A helical surface that mixes exposed hydrophobic side chains with charged and polar ones poses a chemical problem: a binder must cover the greasy patches without stranding the polar groups away from water. Here that surface belongs to a bacterial DUF1844 domain-containing protein, and the binder is a nanobody.

Target sequence: MAQQQHTDQALFTALLFSLHAAGMQQLGKIMNPLTGEVERDLEQAQATIEMLEMIKRKTAGNLVENENKLLARLLYELQMNYVEEAGKDQKSGTDPTSSGTTTSDTAQDKT

Starting nanobody: QVQLQESGGGLVQAGGSLRLSCAASGNTDTILFMGWYRQAPGKEREFVAAIFTSGTLIYADSVKGRFTISRDNAKNTVYLQMNSLKPEDTAVYYCASFRRGYWGQGTQVTVSS

Predicted complex (target, then binder):
Amino acid sequence: MAQQQHTDQALFTALLFSLHAAGMQQLGKIMNPLTGEVERDLEQAQATIEMLEMIKRKTAGNLVENENKLLARLLYELQMNYVEEAGKDQKSGTDPTSSGTTTSDTAQDKT
Amino acid sequence: QVQLQESGGGLVQAGGSLRLSCAASGNTDTILFMGWYRQAPGKEREFVAAIFTSGTLIYADSVKGRFTISRDNAKNTVYLQMNSLKPEDTAVYYCASFRRGYWGQGTQVTVSS
């Protein structure tokens, strides 16, 4: 039992670092080592953040102190980088019209 | 699709306060966070504050301790309470939701010395 708890802590920590690294790569903060390129994808970064938030909710009350602190810190770091990167995509006067020139089903006027 | 409408900007003396509002309408079920960005004349747009659906609050270092972001879930509205305003806070403030293309039109805040 005690040995399994230590193994679970190590596995949980490894999972958190893997998701954090994936999120940072998606935010353009870490280069993809297989391609050698920065592969910025804010929609995928959003999904990674949502995954970590889901993990936080589903594990509430079941983590030891160090796991709670690590999860909170790694998630916060992704959130901070996300809001910074999202701001770079939003240039004055271009956001809804330029995002496809089509419907810009966005703030332009429509849908 | 989400529409964002800002209000609450204006002219205020240094040291004063303003409260900005951003009402979200439309398909709001997919909003991960709402936040505020600002753009001063001749400068790039910069992040100010955000509130995530999870409740996490994030502030730029330049506004920590002076600005407070909050959310009224019943109204789908996010507020930015701005206290101890400085001339450096003068900018157009934009509300944003995180699906690309969802920005408000901006509200001018002018802080006179």

All structures and outcomes here are computed predictions, not measurements. Numbering is sequential along each chain and follows no antibody scheme. Every change is made in the nanobody, and each mutant is built on and compared with the incumbent, the best design so far.

In CDR1, Leu32 rests against target Gln46. Is Leu32→Phe predicted to improve on the starting design?

Result: Yes, an improvement, and it becomes the incumbent. Phe32 keeps target Gln46 and adds Ile49, Glu50 and Tyr82. The pose shifts, and binder Phe98 leaves target Tyr82 and Ala86. The broader ring probably repays that loss by spanning more of the helical surface.

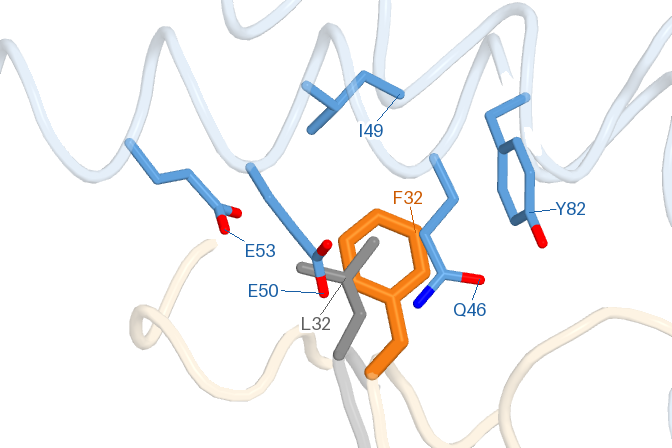
Leu32→Phe near target Gln46, Ile49, Glu50, Glu53 and Tyr82, with the old side chain gray, the new one orange and target residues blue. The close-ups each come from a single predicted structure, whose polar contacts are dashed; the discussion ignores those that don't recur across predictions.

In CDR2, Ala50 only grazes target Val83. Is Ala50→Leu neutral for predicted binding?

Result: No, it is strongly detrimental. The mutant has no reliable bound pose, which suggests there is too little room for leucine.

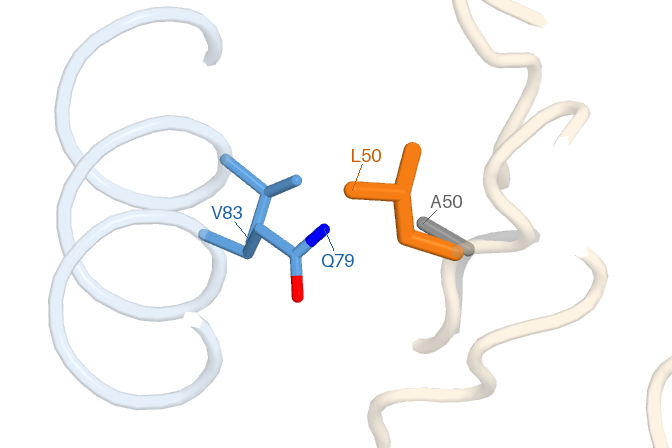
Ala50→Leu laid onto the incumbent's pose, with target Gln79 and Val83.

Say we engineer Phe33→Ile + Ala50→Trp, replacing a CDR1 ring that lies against target Tyr82 and Val83 along with that same alanine. Predicted gain, loss, or no real change?

Result: A large loss, again without a dependable pose. Crowding at position 50 would fit both mutants, although removing the ring may also matter.

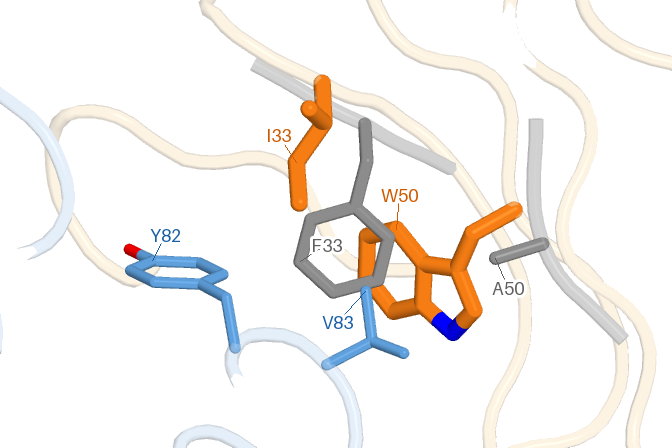
Phe33→Ile + Ala50→Trp, with target Tyr82 and Val83.

Phe33 contacts target Tyr82 and Val83, while Tyr102 in CDR3 has no regular partner. Is Phe33→Thr + Tyr102→Phe a predicted improvement over the incumbent?

Result: No, a step backward. Thr33 merely brushes target Gln46, and Phe102 stays unengaged. As the pose shifts, binder Phe52 and Phe98 gain contacts, but Phe32 loses target Gln46, Ile49 and Glu50. The Phe33 ring may help position its neighbor, though neither change is tested alone.

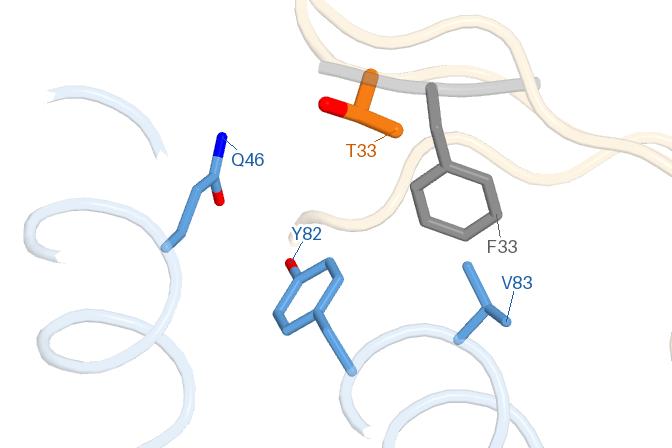
Phe33→Thr, with target Gln46, Tyr82 and Val83.

Tyr59 in CDR2 skims target Met80, and Phe98 in CDR3 now makes no lasting contact. Is Tyr59→Trp + Phe98→Thr neutral for modelled binding?

Result: Yes, neutral, so the incumbent stays. Trp59 lightly touches target Tyr76 and Met80, Thr98 grazes target Tyr82, and binder Thr56 slips off target Tyr76. Both changed side chains appear peripheral.

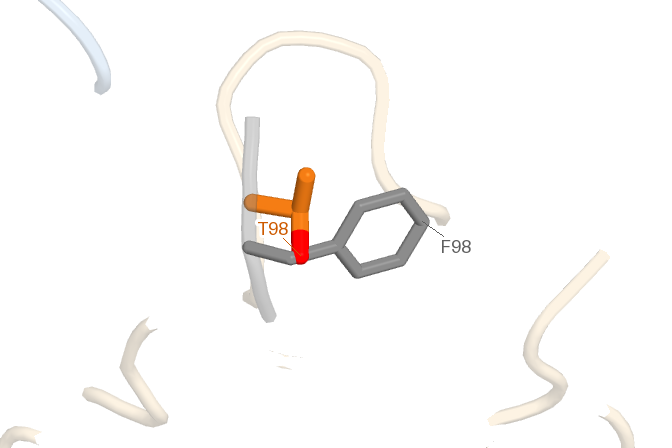
Phe98→Thr, with the earlier binder laid onto the new pose and no target residue near enough to draw.

Say we try Leu57→Gly + Tyr59→Asp, at CDR2 positions that just reach target Tyr76 and Met80, respectively. Gain, loss, or no real change in predicted binding?

Result: A large loss. Gly57 has no stable contact, and Asp59 only brushes target Tyr76 and Met80. Binder Phe47 and Ile58 gain packing in a shifted pose, but Thr56 loses target Tyr76 and Gln79, including a hydrogen bond to the latter. Glycine's flexibility or the added charge may unsettle CDR2.

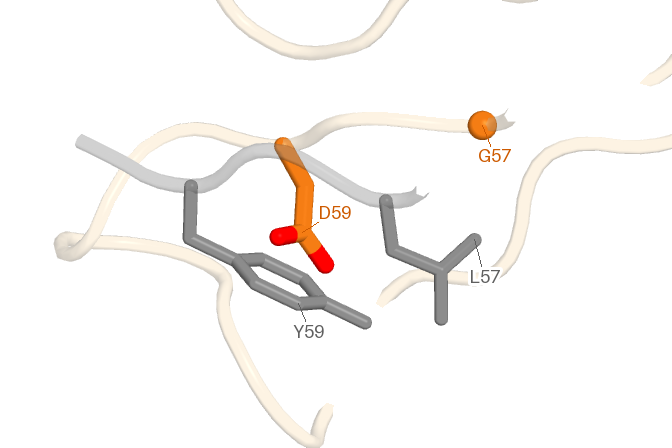
Leu57→Gly + Tyr59→Asp, with no target residue near enough to draw.

Ser54 in CDR2 touches and hydrogen-bonds to target Glu53, while Tyr102 lacks a partner. Is Ser54→Asp + Tyr102→Arg expected to improve binding?

Result: No, it is on par and is not kept. Asp54 forms a salt bridge with target Lys56 and a hydrogen bond to target Gln79, but sits against the like-charged Glu53. Attraction and repulsion may cancel. Arg102 finds no steady contact.

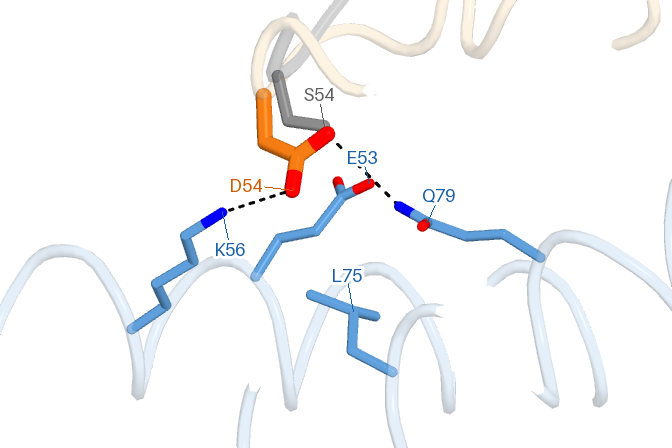
Ser54→Asp, with target Glu53, Lys56, Leu75 and Gln79.

Phe32 covers target Gln46, Ile49, Glu50 and Tyr82, whereas Phe98 is unengaged. Is Phe32→Ile + Phe98→Ile neutral for computed binding?

Result: No, it is strongly detrimental. The pose moves, and Ile32 retains only target Gln46 and Glu50. Ile98 picks up target Tyr82, apparently too little to replace the reach of the ring at 32.

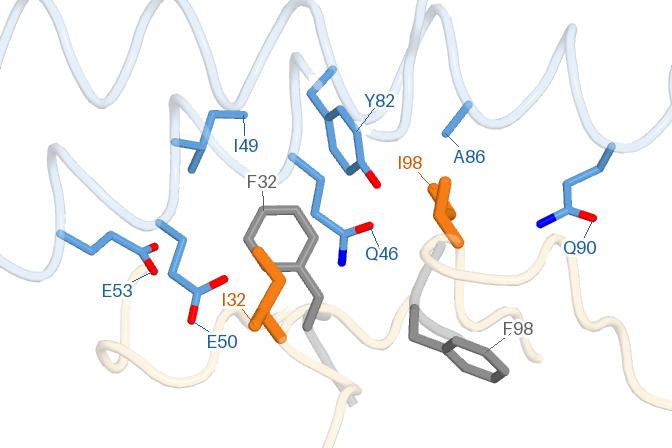
Phe32→Ile + Phe98→Ile, with target Gln46, Ile49, Glu50, Glu53, Tyr82, Ala86 and Gln90.

Say we introduce Phe52→Leu + Arg100→Lys, where the CDR2 ring meets target Gln79 and Val83 and the CDR3 arginine leans on target Asp89. Predicted gain, loss, or no real change?

Result: Loss. Leu52 keeps target Gln79 but not Val83, and Lys100 disengages. Either could be costly, despite new packing by binder Phe33 and Ile58 in the altered pose.

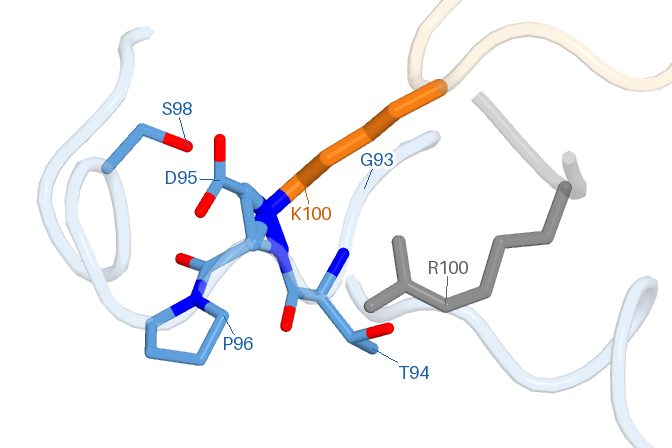
Arg100→Lys, with the earlier binder laid onto the new pose beside target Gly93, Thr94, Asp95, Pro96 and Ser98.

Phe52 sits on target Gln79 and Val83, while Gly101 in CDR3 has no consistent contact. Is Phe52→Leu + Gly101→His a predicted improvement?

Result: No, a step backward. His101 reaches target Asp89, but Leu52 again misses target Val83, and binder Thr56 loses its hydrogen bond to target Gln79. Two setbacks sharing Leu52 suggest that the ring matters.

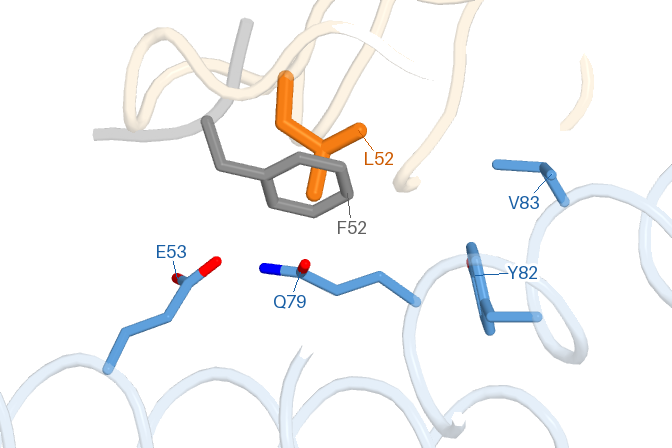
Phe52→Leu, with target Glu53, Gln79, Tyr82 and Val83.

Phe32 spans target Gln46, Ile49, Glu50 and Tyr82, and Arg100 meets target Asp89. Is Phe32→Tyr + Arg100→Lys neutral for predicted binding?

Result: No, it is strongly detrimental. Tyr32 loses target Ile49, Lys100 has no partner, and the shifted CDR2 gives up contacts with target Glu53 and Gln79. The added hydroxyl may suit this patch poorly, but its effect cannot be separated from the lysine's.

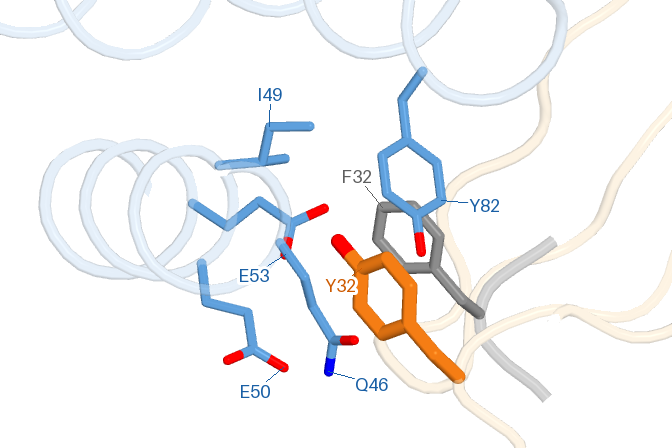
Phe32→Tyr, with target Gln46, Ile49, Glu50, Glu53 and Tyr82.

Say we make Phe32→Ile + Gly101→Ser, replacing the ring on that same patch and the unengaged glycine. Gain, loss, or no real change in modelled binding?

Result: Loss. Ile32 again lacks target Ile49 and Tyr82, and Ser101 adds no contact. Although binder Phe98 regains target Ala86, isoleucine seems too short for position 32.

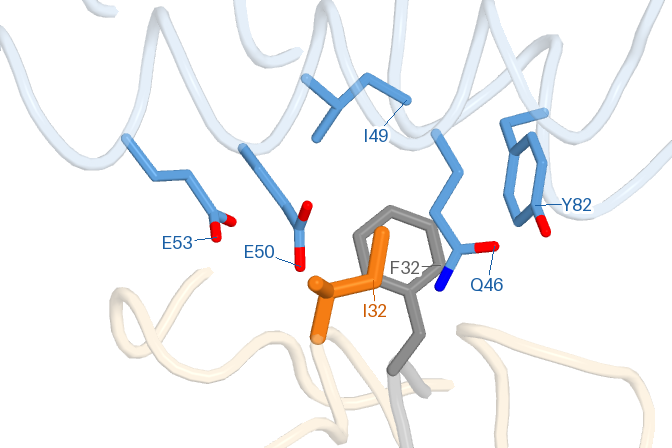
Phe32→Ile, with target Gln46, Ile49, Glu50, Glu53 and Tyr82.

Arg99 in CDR3 grazes target Gln46 and Tyr82, both part of the patch under Phe32. Is Phe32→Trp + Arg99→Pro a predicted improvement over the incumbent?

Result: Yes, an improvement, and both changes carry forward. Trp32 holds target Gln46, Ile49, Glu50 and Tyr82, while Pro99 settles against Gln46. In the shifted pose, binder Phe47 gains target Met80 and binder Phe98 gains target Ala86, though binder Ser54 and Thr56 lose contacts. A larger ring, a stiffer CDR3 or both could be responsible.

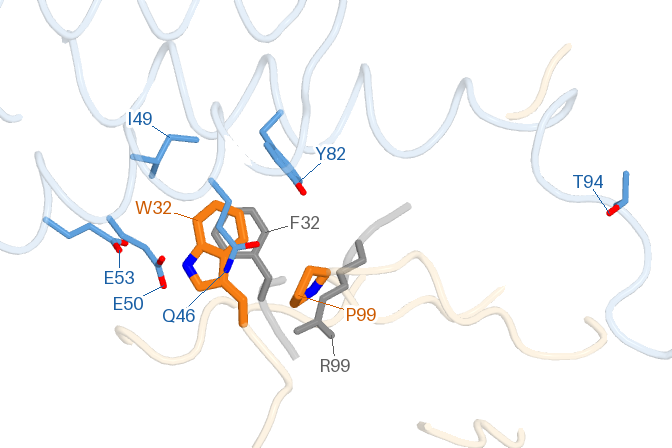
Phe32→Trp + Arg99→Pro, with target Gln46, Ile49, Glu50, Glu53, Tyr82 and Thr94.

In CDR2, Ile58 lies against target Tyr76, Gln79 and Met80. Is Ile58→Val neutral for computed binding?

Result: Yes, neutral, and the incumbent stands. Val58 keeps target Tyr76 and Met80, so its contact with Gln79 seems dispensable.

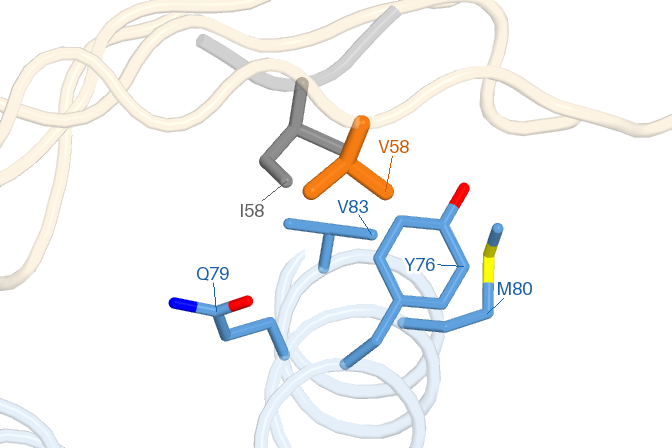
Ile58→Val, with target Tyr76, Gln79, Met80 and Val83.

Say we engineer Thr56→Asp + Ile58→Val, where the CDR2 threonine now only skims target Gln79 and the isoleucine meets target Tyr76, Gln79 and Met80. Predicted gain, loss, or no real change?

Result: Gain, making this the incumbent. Asp56 forms a salt bridge with target Lys56 and both packs against and hydrogen-bonds to target Gln79, despite the nearby negative charge of target Glu53. Val58 holds target Tyr76 and Met80. The pose shifts, adding hydrogen bonds from binder Trp32 to target Glu53 and from the binder's Tyr59 backbone to target Tyr76. Since valine alone is neutral, aspartate probably drives the gain. Asp54 finds the same partners in an earlier mutant without benefit, so the added bonds elsewhere may make the difference.

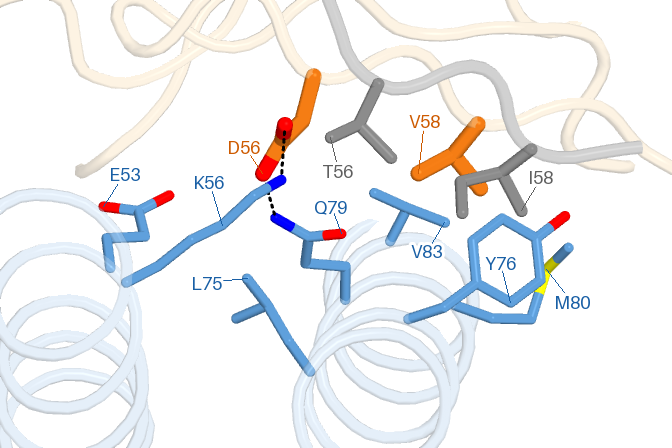
Thr56→Asp + Ile58→Val, with target Glu53, Lys56, Leu75, Tyr76, Gln79, Met80 and Val83.

Phe52 still rests on target Gln79 and Val83. Is Phe52→Ile expected to improve binding?

Result: No, it is a large step backward, with no trustworthy pose. Together with the leucine mutants, this suggests that the position needs a flat ring as well as hydrophobicity.

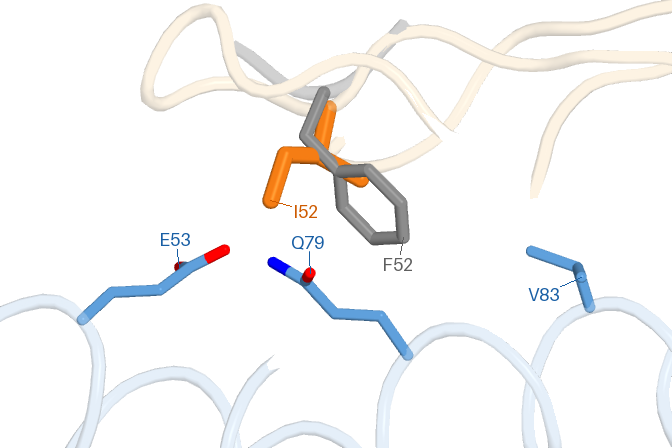
Phe52→Ile laid onto the incumbent's pose, with target Glu53, Gln79 and Val83.

The best design overall carries Leu32→Trp + Thr56→Asp + Ile58→Val + Arg99→Pro. It has a confidently modelled interface and is predicted to bind far better than the start.

Final nanobody: QVQLQESGGGLVQAGGSLRLSCAASGNTDTIWFMGWYRQAPGKEREFVAAIFTSGDLVYADSVKGRFTISRDNAKNTVYLQMNSLKPEDTAVYYCASFPRGYWGQGTQVTVSS

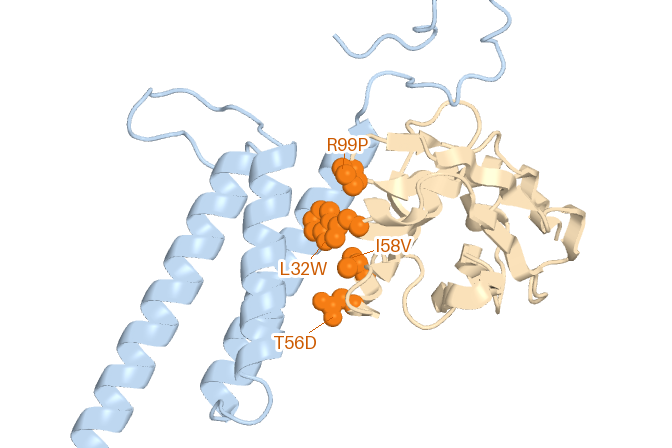
The whole final complex, with the target pale blue, the binder pale orange and side chains that differ from the start as orange spheres.

The predictions favor an aromatic core on the binder: tryptophan or phenylalanine at 32 reaching target Ile49 and Tyr82, with binder Phe33 and Phe52 around target Val83. The binder's framework Tyr37 and Phe47 also meet that valine. They favor aspartate at 56 facing target Lys56 and Gln79, and accept valine or isoleucine at 58 against target Tyr76 and Met80. Proline at 99 is supported only alongside Trp32.

They disfavor bulk at binder position 50 and aliphatic replacements for the rings at 32 and 52. On the less certain evidence of paired changes, they also argue against tyrosine at 32, removing the ring at 33, lysine at 100, and combining Gly57 with Asp59.